# Fitting an antibody to a TfoX N-terminal domain-containing protein

The surface covered by the binder consists of two helical stretches and neighboring loops on a TfoX N-terminal domain-containing protein from Leifsonia.

Target sequence: MLTVRERFDDIVAAFVGLPGVTPPIAAGPRRFGSDAVRVNGSVFCMISSGERFVVKLPAQRVDELIAASTGEPFRAGRKSPMRQWLVVTDTAPGIWEALAQEAYEFTAGERG

The binder is an antibody Fv with a heavy chain (HC) and a light chain (LC), each numbered sequentially.

Starting design: VH: EVTLKESGPALVKPTQTLTLTCTFSGFSLSTFFTGAGWIRQPPGKALEWLANIEYNDKKYYNPSLKNRLTISKDTSKNQVVLTMTNMDPVDTATYYCARALNGLFMVWGQGTMVTVSS VL: DIQMTQSPSSLSASVGDRVTITCLASEDINNRFAWYQQKPGKAPKLLIYAASRLQSGVPSRFSGSGSGTDYTLTISSLQPEDFATYYCQQGSWSTSTFGGGTKVEIK

Computed backbone of the complex, before any changes:
Amino acid sequence: MLTVRERFDDIVAAFVGLPGVTPPIAAGPRRFGSDAVRVNGSVFCMISSGERFVVKLPAQRVDELIAASTGEPFRAGRKSPMRQWLVVTDTAPGIWEALAQEAYEFTAGERG
Amino acid sequence: EVTLKESGPALVKPTQTLTLTCTFSGFSLSTFFTGAGWIRQPPGKALEWLANIEYNDKKYYNPSLKNRLTISKDTSKNQVVLTMTNMDPVDTATYYCARALNGLFMVWGQGTMVTVSS
Amino acid sequence: DIQMTQSPSSLSASVGDRVTITCLASEDINNRFAWYQQKPGKAPKLLIYAASRLQSGVPSRFSGSGSGTDYTLTISSLQPEDFATYYCQQGSWSTSTFGGGTKVEIK
């Protein structure tokens, strides 16, 4: 069984070298936002506080995944959820990786 | 805990075909993005990459050896198989399998020594 | 094919020394790059992936840097357990290439 951190390391390794992808900040003391993967400067997945895996997806897709019990709203400490962000709560093998791919495609396609 | 174990013959005669099997434990080969690779190391020498297989069954081979190598996987058995034809004494090496993500080798097996001799 | 030139091929150092190992790629590999440690009789172990990210469980005295074609592994204060052979590796889309290795020995 992979730990949360090991699963995230796998996701980072899977996307390194893809067009426009920037890996998280280099190894060293952890800082807020140091566990985010970006495409063309925009975050598409990250580990948030409390070791939660978070992905950026279209708002309708987020709603679908919440309804399917795959994830829950991401609030980032706010009253209202951020509409295009999902905390992934399903731990089945491959779910994080598949959603990370979907998030990459969404975020890479948001503009030209 | 993810572990990989190589299995196959320790001794092969020249011209024979070597078949090595890598069995994954604690992790499923059907996991998205997960692939596997094979690497060998002749005694006292550097690592040499042999082949990779990606989760979508795309296969890549070391160009200098590609006509001798075949890689395949059986996700129902959680295994990856390497076949190498026309073995020669210069192919004597420790053979490693590894869990691969995007061509990077995240976890390695312990290795299996294969000696090619009459 | 992408060539990986690793240097030095060997070095001698004392406990506490700062050690630097370099790999040069024949073309830009865009951080698809890893460092491995191998002790005698053992399988290689991943130290650093994506050029600079430390694998879980690896001591913080190990660091990786570089981009494009030039990559460096640094051990900030060499420990007795760090005497080993180190390999760099590029993991391009269609092939993989290891450097020739660097053996780090006790002075």

All structures and outcomes here come from computation, with no experimental measurement. Each trial makes several replacements in the baseline, the best design so far, and is compared with it. The starting design has no reliable placement on the target, so its contacts are unknown.

## Trial 1

HC F32S removes an aromatic ring from CDR-H1, and LC N30Y adds one to CDR-L1. LC Y49V shrinks a framework side chain, while LC L54I changes branching in CDR-L2. The variant scores below the baseline. Neither design docks convincingly, so contacts cannot explain the difference.

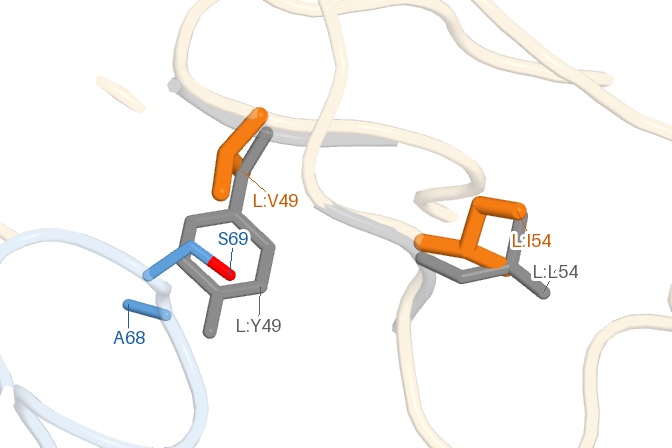
LC Y49V and L54I are shown in superimposed designs, with old side chains in gray, new ones in orange, and target A68 and S69 in blue. Only one of the repeated predictions is pictured each time, with dashes for its possible hydrogen bonds; the text follows the consensus of the predictions, so the two can differ.

## Trial 2

In CDR-H1, HC G26S restricts backbone freedom and HC F33Y adds a hydroxyl. In CDR-L1, LC N30F and N31S exchange amides for a phenyl ring and a small polar group. The combination is predicted to be deleterious, and its placement remains uncertain.

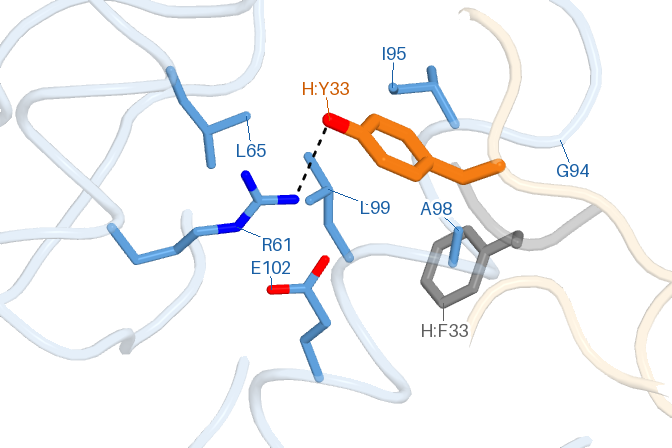
HC F33Y is shown in superimposed designs with target residues including R61, L65, A98 and E102.

## Trial 3

HC E54W trades an acid in CDR-H2 for a bulky indole, HC N102R puts a positive charge in CDR-H3, and LC F33L removes a ring from CDR-L1. This set is computed to be unfavorable. The more positive binder still has no well-defined interface.

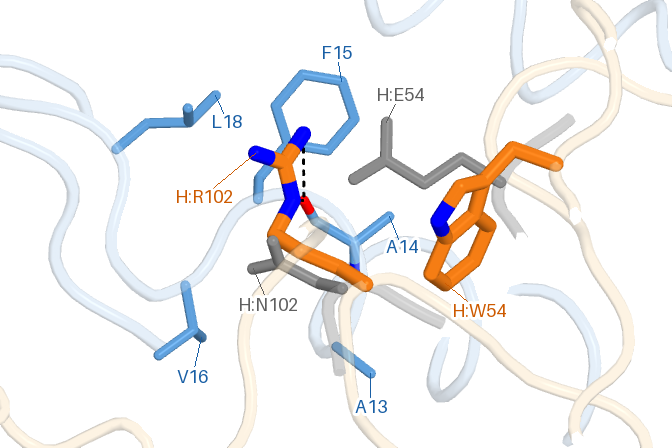
HC N102R and E54W appear with target A13, A14, F15, V16 and L18.

## Trial 4

HC F32I and F33H turn adjacent CDR-H1 phenylalanines into a branched aliphatic residue and a smaller, polar aromatic one, alongside HC E54W. The result ranks below the baseline. Without a dependable model of the complex, the cause is unclear.

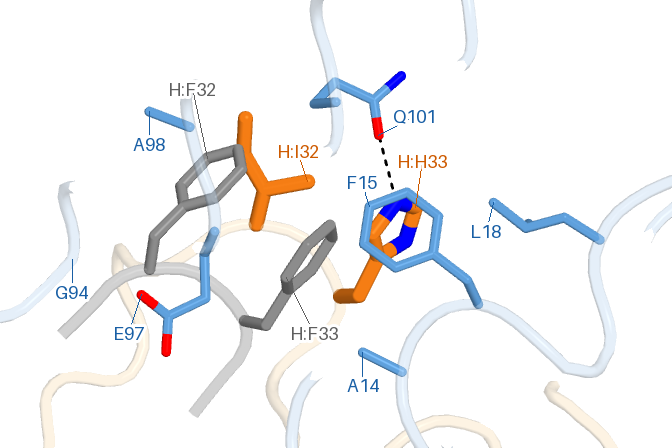
HC F33H and F32I appear with target residues including A14, F15, E97 and Q101.

## Trial 5

HC F32V, LC F33L and LC W93P each remove an aromatic side chain, with proline also constraining the CDR-L3 backbone. LC R53L removes a charge from CDR-L2. Together they are predicted to be deleterious, with no trustworthy contacts to interpret.

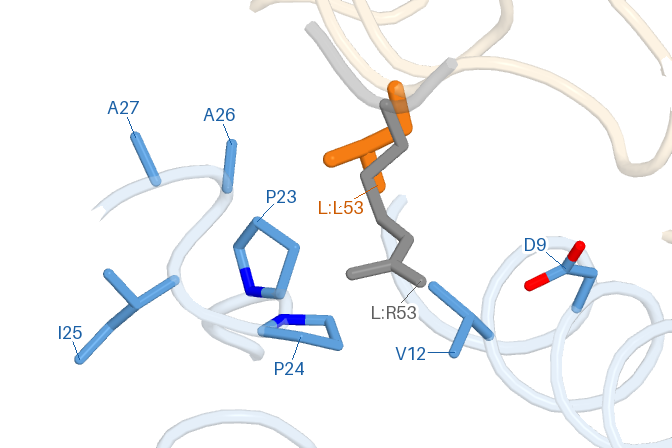
LC R53L appears with target D9, V12 and the stretch from P23 to A27.

## Trial 6

HC R99E reverses a charge in CDR-H3, LC N30L makes a polar position hydrophobic, and LC Y49W enlarges a framework ring. This design scores below the baseline, and how it meets the target is unresolved.

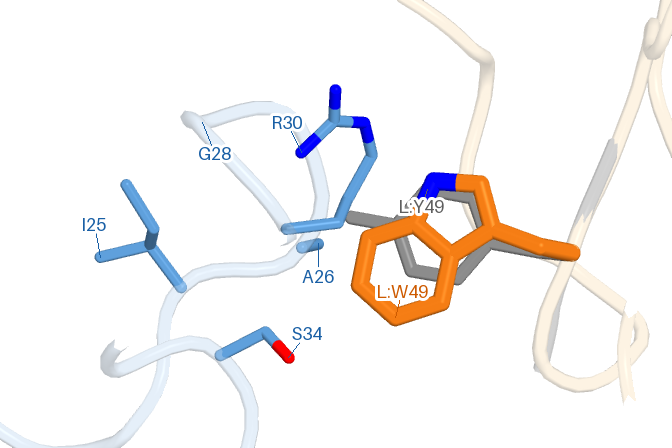
LC Y49W is shown in superimposed designs with target I25, A26, G28, R30 and S34.

## Trial 7

HC F33Y adds a hydroxyl, LC N30Q lengthens an amide side chain, and LC Y49R exchanges a ring for a positive charge. The set is computed to be unfavorable, again without a clear binding mode. The starting design remains the baseline.

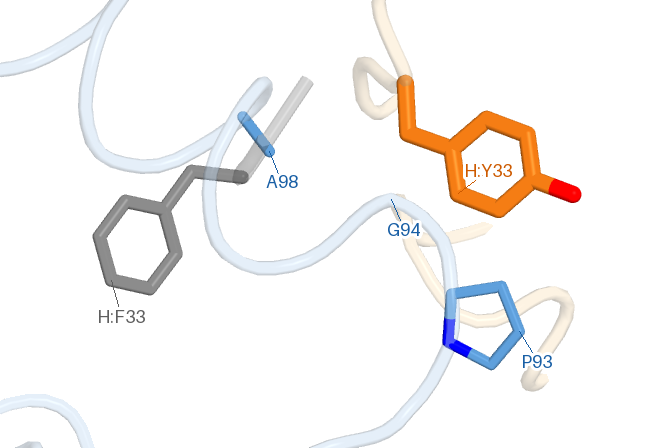
HC F33Y is shown in superimposed designs with target P93, G94 and A98.

## Trial 8

HC F33H makes a CDR-H1 ring polar, and LC N31Y adds a ring to CDR-L1. In CDR-L2, LC R53Q and Q55K move a positive charge along the loop. The variant scores far above the baseline, and all four replacements are carried forward.

A defined interface now emerges. LC K55 forms a salt bridge with target D9. LC Q53 lies against target P23 and P24 and hydrogen-bonds to the P24 backbone. LC Y31 covers target V16 and P23, while HC H33 rests on target A14.

The chemistry plausibly matches the surface: lysine meets an acid, tyrosine covers nonpolar side chains, and glutamine offers a donor to a backbone carbonyl. No single replacement can take the credit, and HC F33H also belongs to the unfavorable set in trial 4.

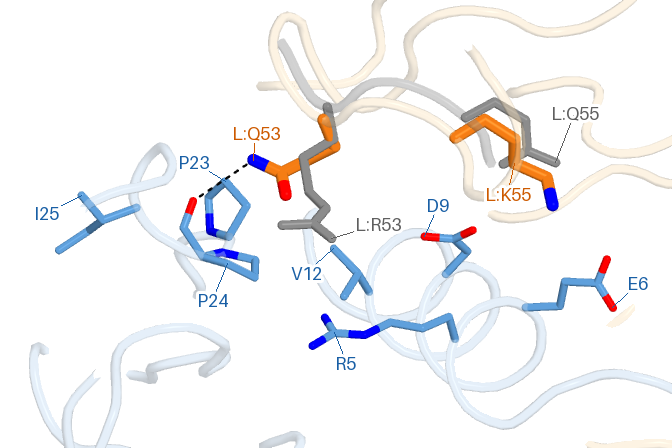
LC R53Q and Q55K appear with target residues including D9, V12, P23 and P24.

## Trial 9

HC N102L replaces an amide that hydrogen-bonds to the backbone of target A13. LC Y49F and S56K alter residues that hydrogen-bond to target D9; the tyrosine also lies against target D9, V12 and A13, and the serine against target R5. The combination is predicted to be strongly deleterious.

LC F49 keeps the packing but loses the hydrogen bond. LC K56 touches target E6 instead, and HC L102 touches target A14. HC M106 and LC K55 no longer pack against target D9, and HC V2 leaves target L2. Disruption of the polar network around that aspartate is a likely cost.

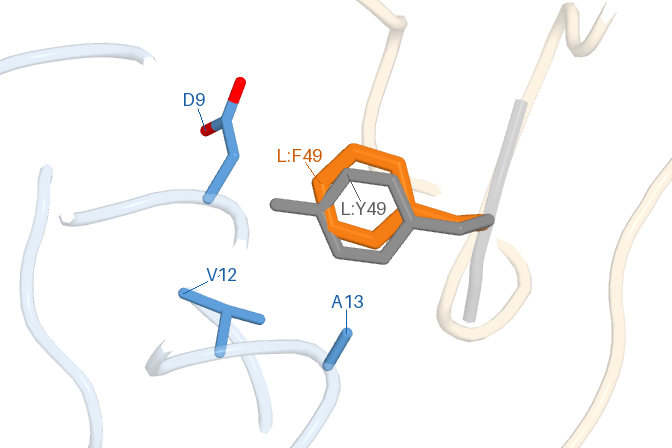
LC Y49F appears with target D9, V12 and A13.

## Trial 10

HC R99D, L101F and N102I all change CDR-H3. In the baseline, the arginine forms a salt bridge with target D10, the leucine sits against target D10 and A13, and the asparagine bonds to the target A13 backbone. The variant scores far below the baseline.

It can no longer be placed reliably. An aspartate facing target D10 would probably be repelled, although the bulkier phenylalanine and the missing amide may also matter.

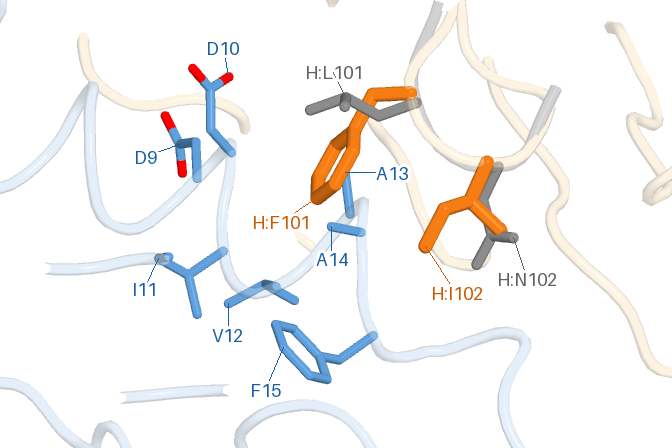
HC L101F and N102I are shown in superimposed designs with target D9 through F15.

## Trial 11

HC L101P and N102F change the same leucine on target D10 and A13 and the same backbone-bonding asparagine. LC N30Q lengthens a residue that grazes target V16, and LC Y31W enlarges the ring on target V16 and P23. The set is computed to be highly unfavorable.

The docking becomes uncertain here too. Proline may distort CDR-H3, or the larger rings may fit poorly, but there are no contacts to settle the question.

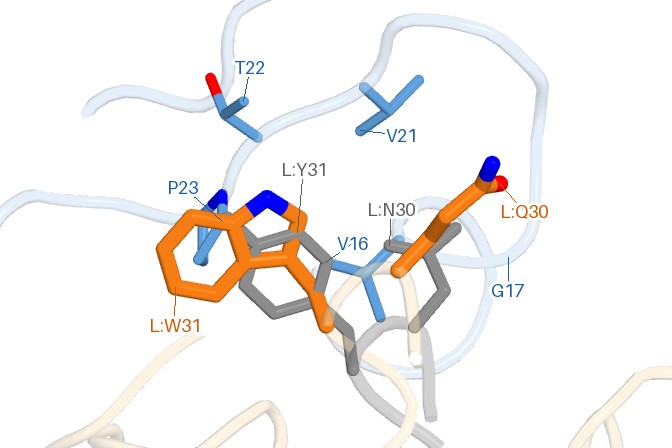
LC Y31W and N30Q appear with target V16, G17, V21, T22 and P23.

## Trial 12

HC F32V shrinks the side chain touching target F15, E97 and Q101. LC Y31L removes the ring on target V16 and P23, and LC Q53N shortens the amide reaching target P23 and P24. The result scores below the baseline.

HC V32 retains only target E97, although HC H33 picks up target F15. LC L31 has no persistent contact, and LC N53 merely brushes the prolines without the backbone hydrogen bond. The smaller side chains seem to lack the necessary reach.

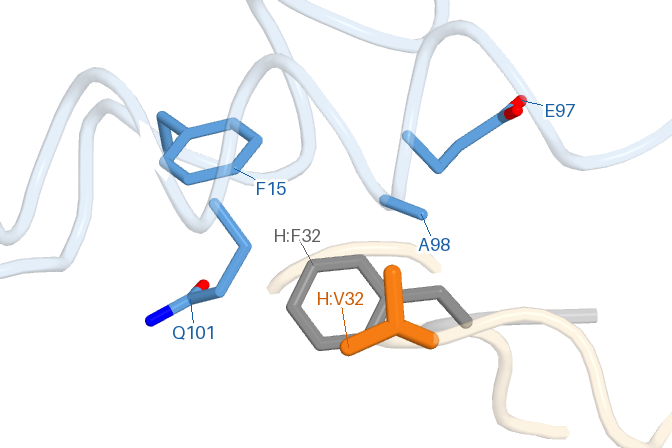
HC F32V appears with target F15, E97, A98 and Q101.

## Trial 13

HC F32I changes the phenylalanine on target F15, E97 and Q101. HC F105L and LC S52A alter residues with no consistent target contact. This set is predicted to be beneficial, and all three replacements enter the baseline.

HC I32 holds target E97 and Q101, HC H33 takes over target F15, and LC A52 lightly touches target A26. Isoleucine may leave room for the histidine while reaching farther than valine. Its contribution is not isolated, however, and the same isoleucine and histidine occur in trial 4, suggesting that context matters.

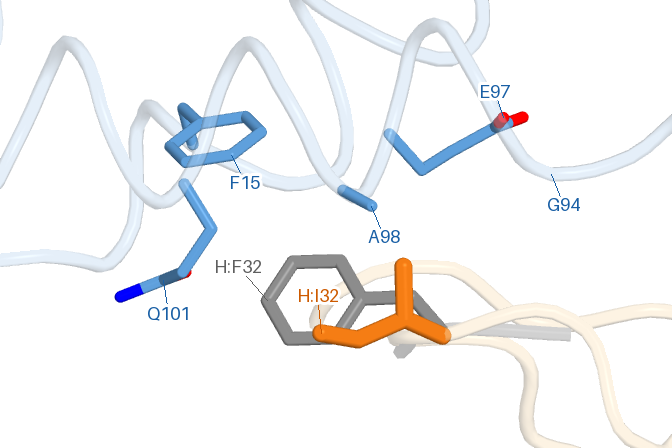
HC F32I appears with target F15, G94, E97, A98 and Q101.

## Trial 14

HC N102H changes a residue that now only skims target A13, A14, V16 and G17, and LC R32H one that grazes target G17. LC Y31R replaces the ring on target V16, T22 and P23. LC Q53Y replaces the amide that touches target P23 and bonds to the P24 backbone. The combination is computed to be strongly unfavorable.

HC H102 gains a hydrogen bond to the target A14 backbone, HC L104 meets target A13, and LC H32 makes only glancing contacts. Meanwhile, LC R31 has no stable partner, LC Y53 touches target P24 without bonding, and LC K55 loses its salt bridge to target D9. The LC losses appear to outweigh the HC gains.

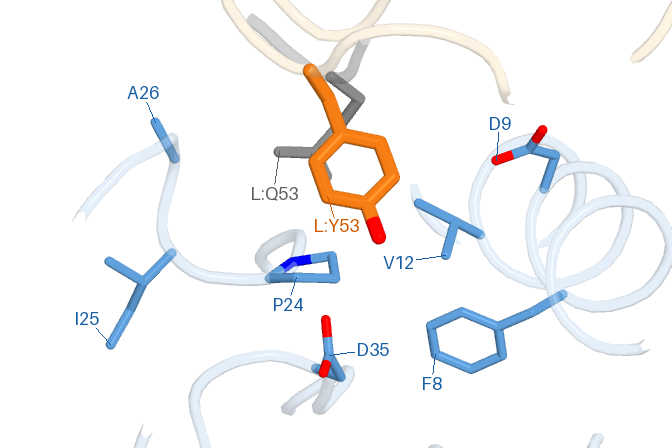
LC Q53Y appears with target residues including D9, V12, P24 and A26.

## Trial 15

HC I32R puts a charge at the position touching target E97 and Q101. LC Y49K replaces the tyrosine that bonds to target D9 and covers V12 and A13. LC A52E and W93T change residues that brush target A26 and G17, respectively. The variant scores far below the baseline.

HC R32 and LC E52 keep their predecessors' partners, while LC T93 has no lasting contact. LC R32 and Q53 gain packing against target G17 and P24, respectively. LC K49 forms a salt bridge with target D9 but loses A13, and LC K55 loses its own bridge to that aspartate. The lysines may compete, so that the ring is sacrificed for no net gain in charge pairing.

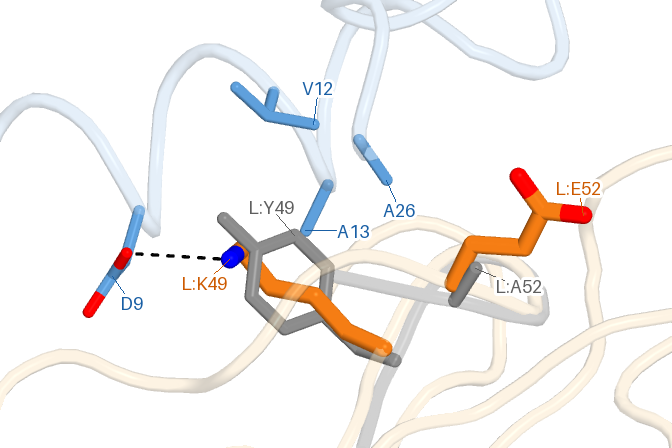
LC Y49K and A52E appear with target D9, V12, A13 and A26.

## Trial 16

HC R99N removes the charge paired with target D10. LC A50F enlarges a small residue against target V16, and LC Q53I removes the amide that meets target P23 and the P24 backbone. The set is predicted to be severely deleterious.

No credible placement remains. Lost polar interactions and crowding near target V16 are both possible causes.

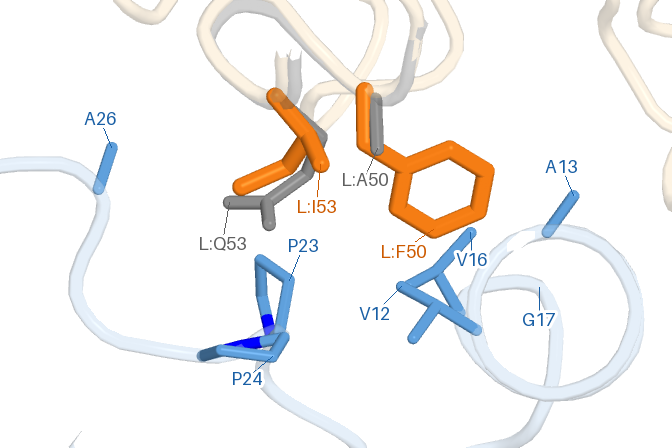
LC Q53I and A50F are shown in superimposed designs with target residues including V16, P23 and P24.

## The final design and what the target favors

The best design comes from trial 13 and carries HC F32I, F33H and F105L with LC N31Y, S52A, R53Q and Q55K. It scores far above the start, and its interface is predicted with moderate confidence.

Final design: VH: EVTLKESGPALVKPTQTLTLTCTFSGFSLSTIHTGAGWIRQPPGKALEWLANIEYNDKKYYNPSLKNRLTISKDTSKNQVVLTMTNMDPVDTATYYCARALNGLLMVWGQGTMVTVSS VL: DIQMTQSPSSLSASVGDRVTITCLASEDINYRFAWYQQKPGKAPKLLIYAAAQLKSGVPSRFSGSGSGTDYTLTISSLQPEDFATYYCQQGSWSTSTFGGGTKVEIK

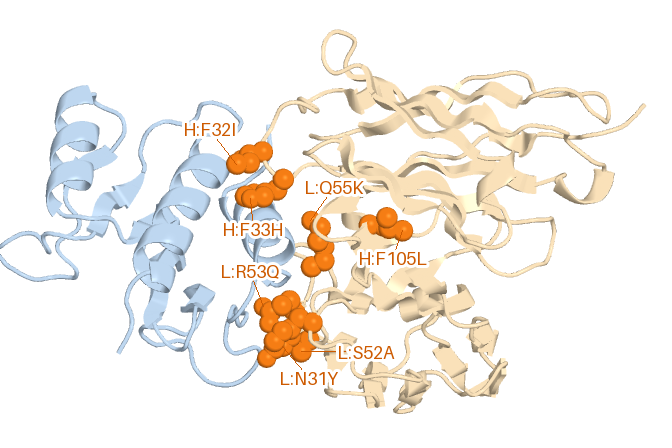
The whole final complex shows the target in pale blue and the binder in pale orange, with side chains that differ from the start as orange spheres.

Along the target's first helix, the predictions favor charged and polar partners for the acids: HC R99 for target D10, and LC K55 with the hydroxyl-bearing LC Y49 and S56 for target D9. The adjacent nonpolar patch of target V12, A13, A14 and V16 suits the LC Y49 ring, aliphatic HC L101 and M106, and small LC A50.

At the target's proline-containing loop, they favor tyrosine at LC 31 for packing and glutamine at LC 53, an amide long enough to reach the backbone. Near target E97 and Q101, they favor a medium-sized hydrophobic residue at HC 32 beside HC H33, which touches target A14 and F15 and hydrogen-bonds to Q101.

Because the replacements come in groups, these preferences are inferences. The predictions argue against removing the charge at HC 99, stripping hydrogen bonds from target D9, placing a rival lysine at LC 49, or exchanging the tyrosine and glutamine that fit the target loop.